# Designing a minibinder against a Nezavisimistyvirus superinfection exclusion protein

The target was a superinfection exclusion protein from Nezavisimistyvirus, or possibly one domain of it.

Target sequence: MTEVTKFQLQFRVWHVPQVPGKAFTFEVPTYDEAVRLQNALAGYDIFQFENNIKPDYCNASGIHFFDHTLSDSDLEEMNLSDRWISIENAQDLAGYMEDFRSNGFHGYHKLPGDAMDAGVEAVRFTVGNIDEQMAERMVQRVHDAVRLALNAEQDKI

Starting binder sequence: MRYEKYRRLFPGIRIDSSESSALRLAAPVAAWGRDQGRTRIPPAELAERVGEFAEEVLGYSSDEAARLARSVRARGITLNLRRAA

Modelled complex:
């Protein structure tokens, strides 16, 4: 059997089809996928109401980013129950990511091992013999810059 | 009376920073928004209206209402409401 390698899921849509009911969550690897799913869920609520599948709609939604760097004391200080931070748009996400960069570690999200390995191989093919940690930092930095640009394009839809 | 008629849509007496509390507070705001002909309430406005509801209907002090509004704001909740018939 062939195992399929998956990207680490870093975003989720949080969606309540009918307030104040229970939330449905679904994790996705990218912000643009989160935006598209959020729109689909909202559209499906309207479809269900208009076709008499449900008697009403009043939904709540948000897009969350999982912040691995928050400590338990950070959560307590911020009055958070988990590490899923709400993100309203690509600019909000970009500002949040700039704070991480100020500490010398330049990661948007930790890339899945397979994606990092592929990126490191591409970097080494391109620039030659550099150490593993430097190659990993380069891959992460390029990934973060590309994701920022793509997220900004998604908000224009 | 801008919020008083929605009091019965809020059954709880203990409000904390939980998701459940935020959603219970969103219900009266959603009902108000629907009556105002709104189809969407963005996160910042939801937080403001929750704070107003807490202060004007639930008897919260201004400081307590502001703290509650900040907690709800942090959750980034957008409400989408049924169009008026």

All structures and outcomes here were computed, and none of the predicted effects on binding has been checked by experiment.

## The surface around target W14 and A60

Trial 1 made the replacements I77S/R83Y in the starting binder. I77, in the loop before the binder's strand, lay against target W14 and A60, while R83 had no lasting contact. The variant ranked far worse, and no reliable complex emerged. Serine offers little nonpolar surface to a tryptophan, but the tyrosine could equally have been responsible.

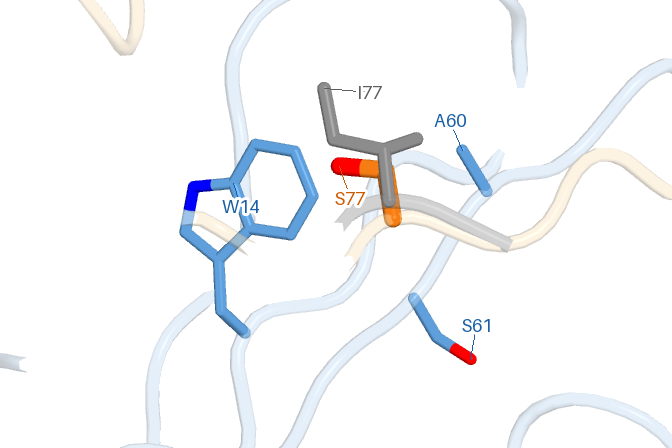
I77S beside target W14, A60 and S61, with the old side chain in gray, the new one in orange and target residues in blue. Dashes in these pictures mark polar contacts in a single prediction; the description keeps to bonds found in a majority of the models.

Trial 2 tested E19P/A74S. Binder E19, in the second helix, rested on target W14 and hydrogen-bonded to it, and the backbone of binder A74 bonded to target S86. Computed binding went down. S74 kept its backbone bond and binder R75 added one to S86, but P19 left the target and binder L23 came off W14 and P20. Proline may have disturbed the helix that carried both residues.

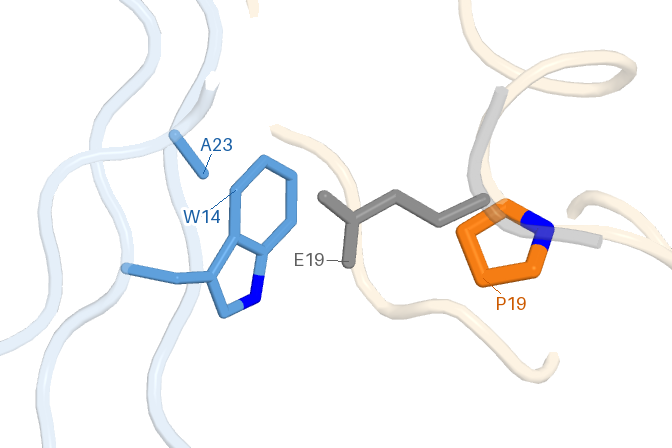
E19P with target W14 and A23.

Trial 3 combined A74T/L79A, altering the alanine bonded to target S86 and a strand leucine that covered target A60. The pair was predicted to destabilize the complex severely, leaving no dependable pose. Alanine probably could not cover A60 as leucine had, and β-branched threonine may have fitted poorly in the fourth helix.

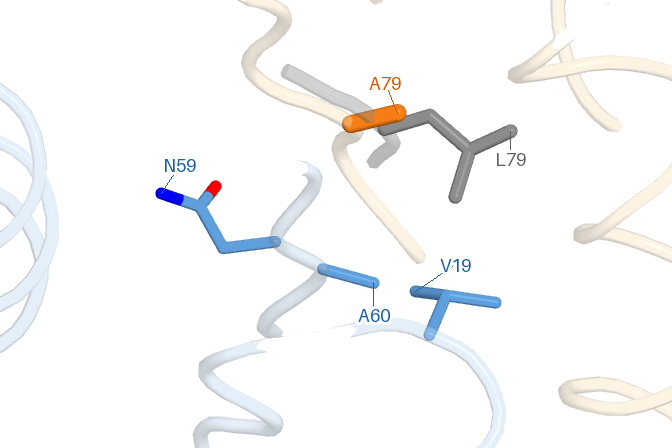
L79A with target V19, N59 and A60.

In trial 4, E19H/A30S replaced the glutamate on target W14 and an alanine that only grazed target C58. It ranked lower than the parent sequence. H19 still lay against W14 but made no hydrogen bond, and S30 remained marginal. The missing bond is a plausible cost, though the serine was not tested separately.

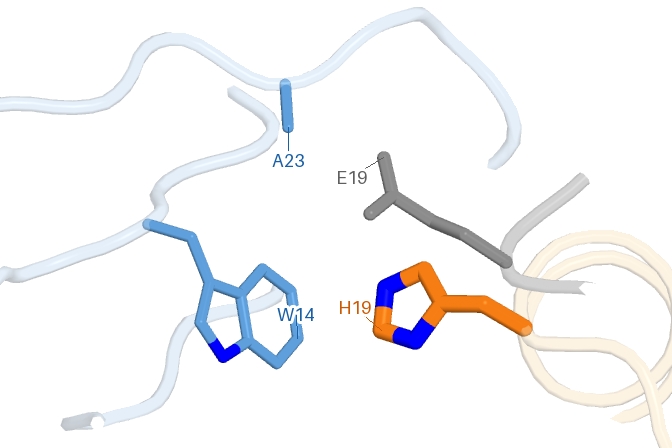
E19H near target W14 and A23.

Trial 5 introduced R75A/L79I. Binder R75 had brushed target H64, S81 and S86, and L79 sat on A60. The calculation disfavored the variant. I79 still reached A60, the A75 backbone bonded to S86 and binder L81 settled on target C58, while binder L23 lost target P20. These contacts do not clearly explain the decline.

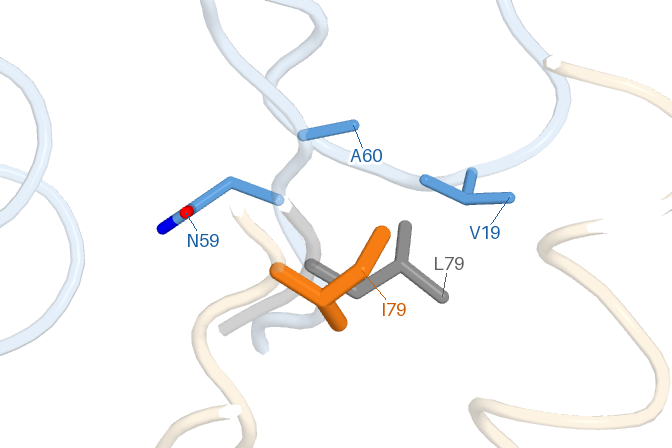
L79I with target V19, N59 and A60.

## The binder strand and its flanking residues

Trial 6 brought in S17L/L81F. Both original residues were peripheral, with binder S17 just reaching target N79 and binder L81 skimming target Y57 and C58. Computed binding went up, and this became the parent sequence. F81 lay against C58 and made a backbone hydrogen bond to Y57, whereas L17 had no persistent contact. Binder R75 gained a backbone bond to target S86, while binder E19 let go of W14 and L23 of P20. The larger ring probably filled the space beside C58 better, although an indirect contribution from L17 cannot be excluded.

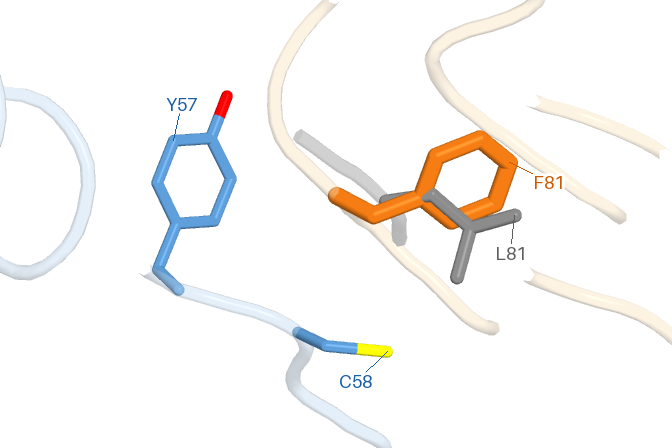
L81F beside target Y57 and C58.

Trial 7 placed lysines at two positions, R73K/G76K. Binder R73 formed a salt bridge with target E88, and G76 lay in light contact with target W14, S61, G62 and S86. The design ranked much lower and could not be placed with confidence. Lysine preserves arginine's charge but not its reach or bonding geometry. At position 76, a long side chain may have crowded the target or strained a turn suited to glycine.

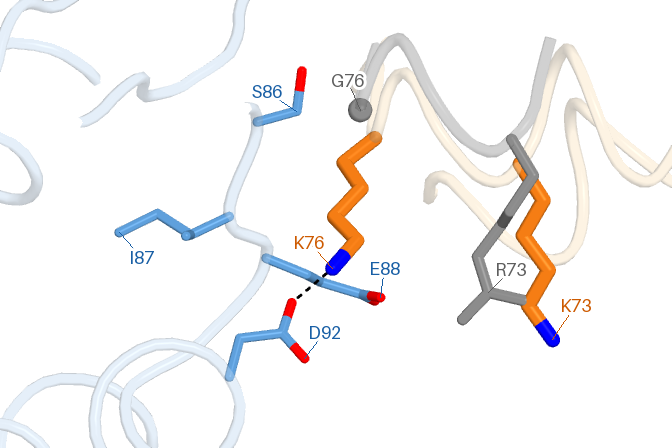
G76K/R73K with target S86, I87, E88 and D92.

Trial 8, R75S/L79G, shortened the arginine whose backbone bonded to target S86 and removed the side chain covering target A60. Computed binding fell sharply, with no trustworthy model of the complex. Glycine would leave A60 uncovered and loosen the strand, which fits the result with alanine, though R75S may have contributed.

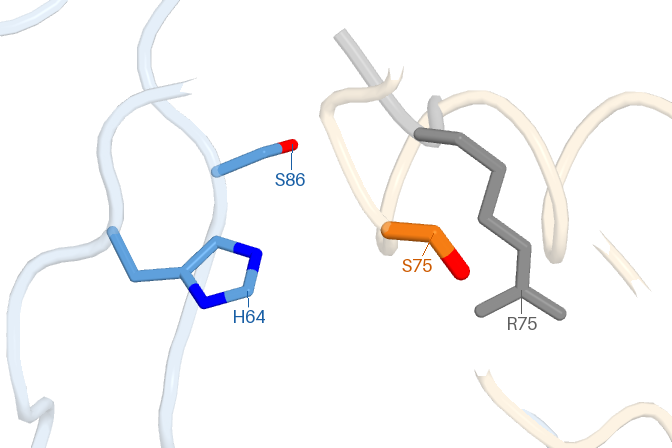
R75S with target H64 and S86.

Trial 9 paired F81L/R82K. Binder F81 lay on target C58 and bonded to Y57. Binder R82 rested against target F49, D56 and Y57, formed a salt bridge with D56 and paired its backbone with that of Y57. The variant was strongly disfavored and found no convincing pose. Since the starting binder had docked with leucine at 81, suspicion falls mainly on the lysine, which lacks the flat guanidinium group that can meet both aromatic rings and a carboxylate.

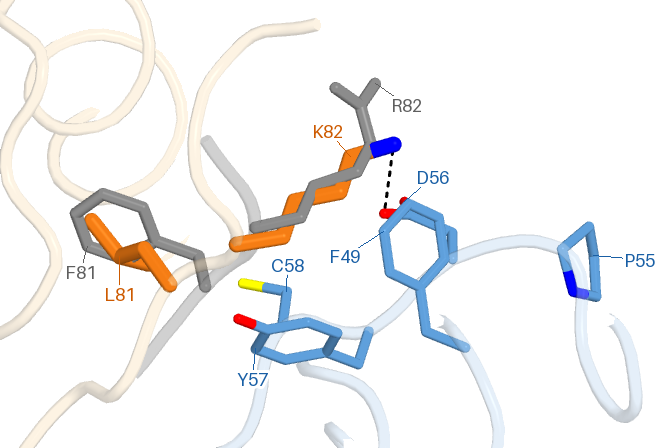
R82K/F81L with target F49, P55, D56, Y57 and C58.

In trial 10, G76E/L79K put charges in place of the glycine near target S86 and the leucine on target A60. This was predicted to destabilize the complex greatly, and its arrangement was left unresolved. Burying a charge against A60 would be costly. With both glutamate and lysine faring badly at 76, size or backbone shape seemed a likelier problem there than the sign of the charge.

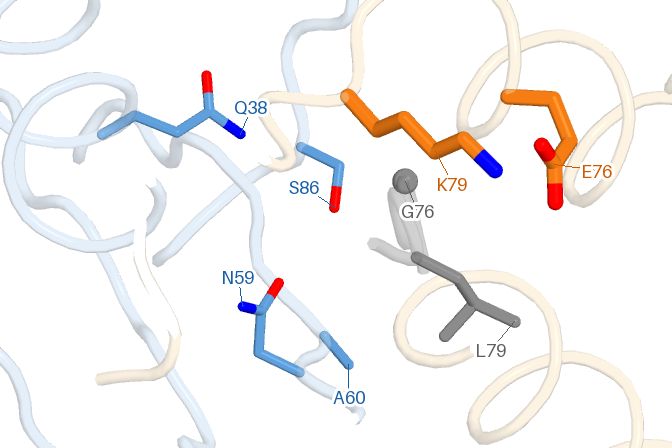
G76E/L79K laid onto the parent sequence's pose, with target Q38, N59, A60 and S86.

## The pocket at target W14 and the edge at C58

Trial 11 tried E19R/G76L. Binder E19 had no stable contact in this parent sequence, and G76 still sat close to target W14, S61, G62 and S86. The variant ranked far lower, without a credible pose. Nonpolar leucine had now joined the charged residues in poor variants at 76, suggesting a need for glycine itself, although each came with another replacement.

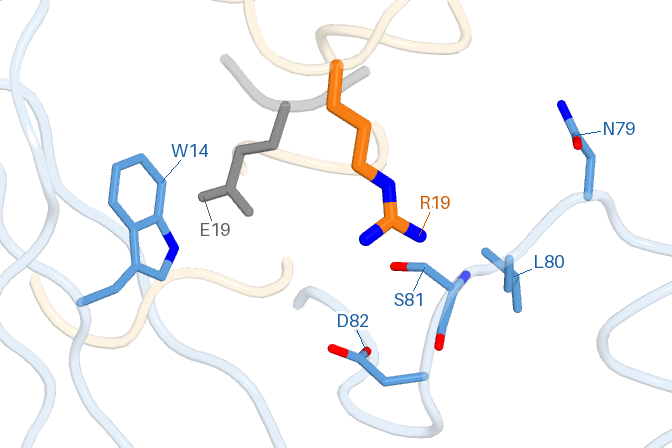
E19R laid onto the parent sequence's pose, with target W14, N79, L80, S81 and D82.

Trial 12 used E19I/I77S, changing the same free glutamate and the isoleucine on target W14 and A60. Computed binding was essentially unchanged, and the parent sequence was retained. S77 kept A60 but lost W14, and I19 just reached target S81. Binder A74 met target L80, binder F81 lost its bond to Y57, and the R75 backbone switched from target S86 to H64, with its positive charge near target R12. Serine was therefore tolerable at 77 in this setting, so the first trial's result may have reflected R83Y or the different background.

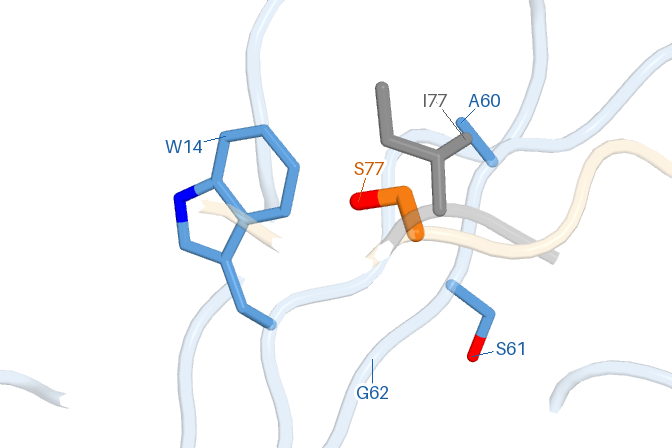
I77S with target W14, A60, S61 and G62.

Trial 13 made two conservative replacements, I77L/F81Y, at the binder residues lying on target W14 and A60 and on target C58. The calculation favored the pair, and it became the parent sequence. L77 kept both partners and also reached target S61, while Y81 stayed on C58 without the bond to Y57. Binder A27 met target P20, R34 formed a salt bridge with target D56, and R67 bonded to target N79. Bonds from binder R75 to S86 and binder N80 to N59 were lost. Leucine's more distant branch point may have seated the loop better, but the gain cannot be divided between the replacements.

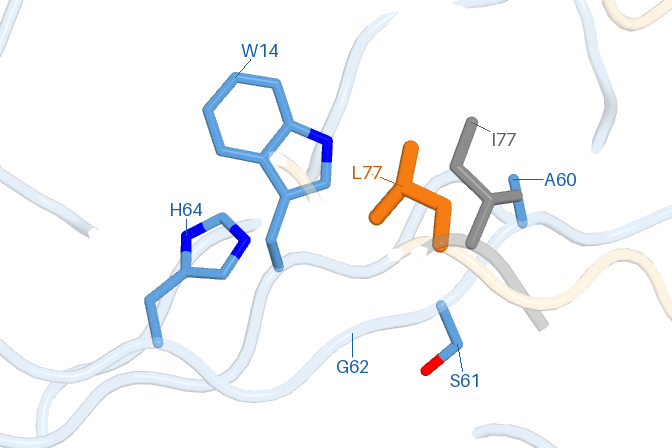
I77L with target W14, A60, S61, G62 and H64.

Trial 14 tested A74R/L77I. Binder A74 now nestled against target L80 and paired its backbone with S86, while L77 touched target W14, A60 and S61. Computed binding dropped steeply, and no pose was well defined. Earlier parent sequences had accommodated isoleucine at 77, so arginine crowding the space beside L80 is the likelier cause.

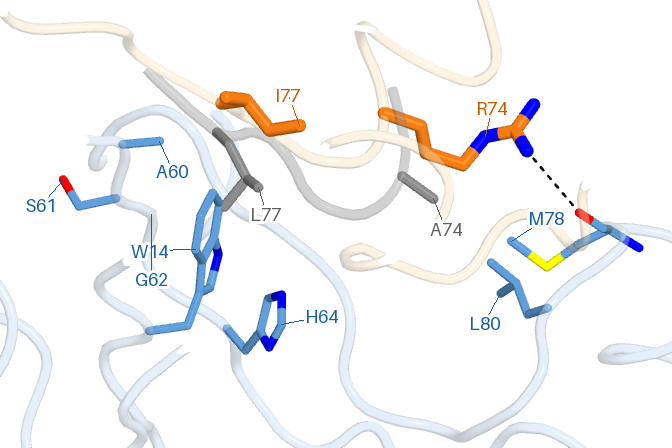
L77I/A74R with target W14, A60, S61, G62, H64, M78 and L80.

Trial 15 introduced R70N/Y81W. Binder R70 hydrogen-bonded to the backbone of target E77, and Y81 rested on target C58. The variant ranked worse. N70 made no lasting contact, while W81 remained on C58. Binder E19 reached target L80 and binder A84 paired with the backbone of target P55, but the R34–D56 and R73–E88 salt bridges disappeared and binder R82 lay less closely against D56. Asparagine was probably too short, and the bulky indole may have shifted the binder.

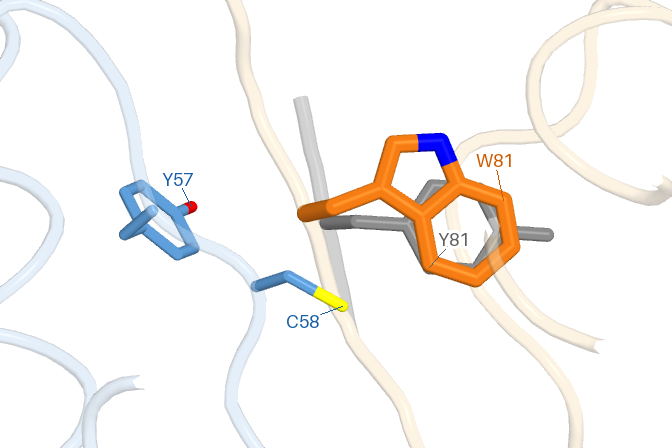
Y81W beside target Y57 and C58.

## The whole interface

The best design was the one from trial 13, which differed from the start by S17L/I77L/L81Y. It ranked far higher than the starting binder, and its interface was predicted with confidence.

Final binder sequence: MRYEKYRRLFPGIRIDLSESSALRLAAPVAAWGRDQGRTRIPPAELAERVGEFAEEVLGYSSDEAARLARSVRARGLTLNYRRAA

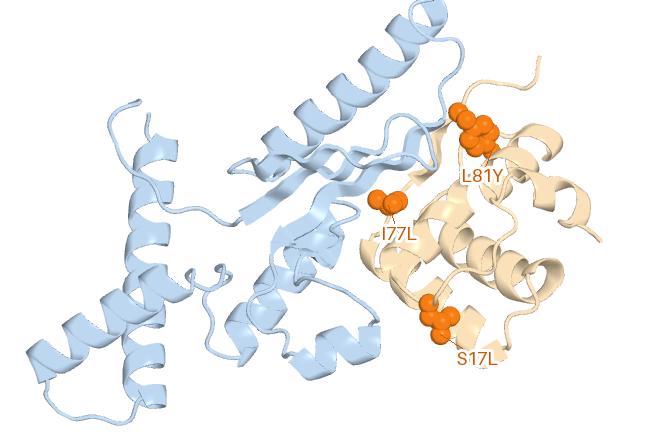
The final complex, with the target in pale blue, the binder in pale orange and the side chains that differ from the start as orange spheres.

The predictions favored an interface built on backbone pairing, with binder T78, N80 and R82 running along target S61, N59 and Y57. Between these bonds, the preferred side chains were leucine at 79 over target A60 and phenylalanine or tyrosine at 81 on target C58. Leucine at 77 covered target W14, A60 and S61, although serine was tolerated there in one background. Binder L23, A26 and A27 extended the nonpolar contact over target W14, V19 and P20.

Around this core, the models favored keeping arginines: binder R82 and R34 at target D56, R73 at target E88 and R70 at the backbone of target E77. Binder R75 also formed a salt bridge with target D82 in the final model, despite lying near target R12. Small residues appeared best just before the strand, with alanine at 74 and glycine at 76.

The calculations argued against enlarging 74 or 76, shrinking or charging 79, putting proline at 19, and treating lysine as a substitute for arginine at 73 or 82. Because every trial changed two residues, these preferences remain inferences, best supported at 74, 76 and 79, where several different replacements pointed the same way.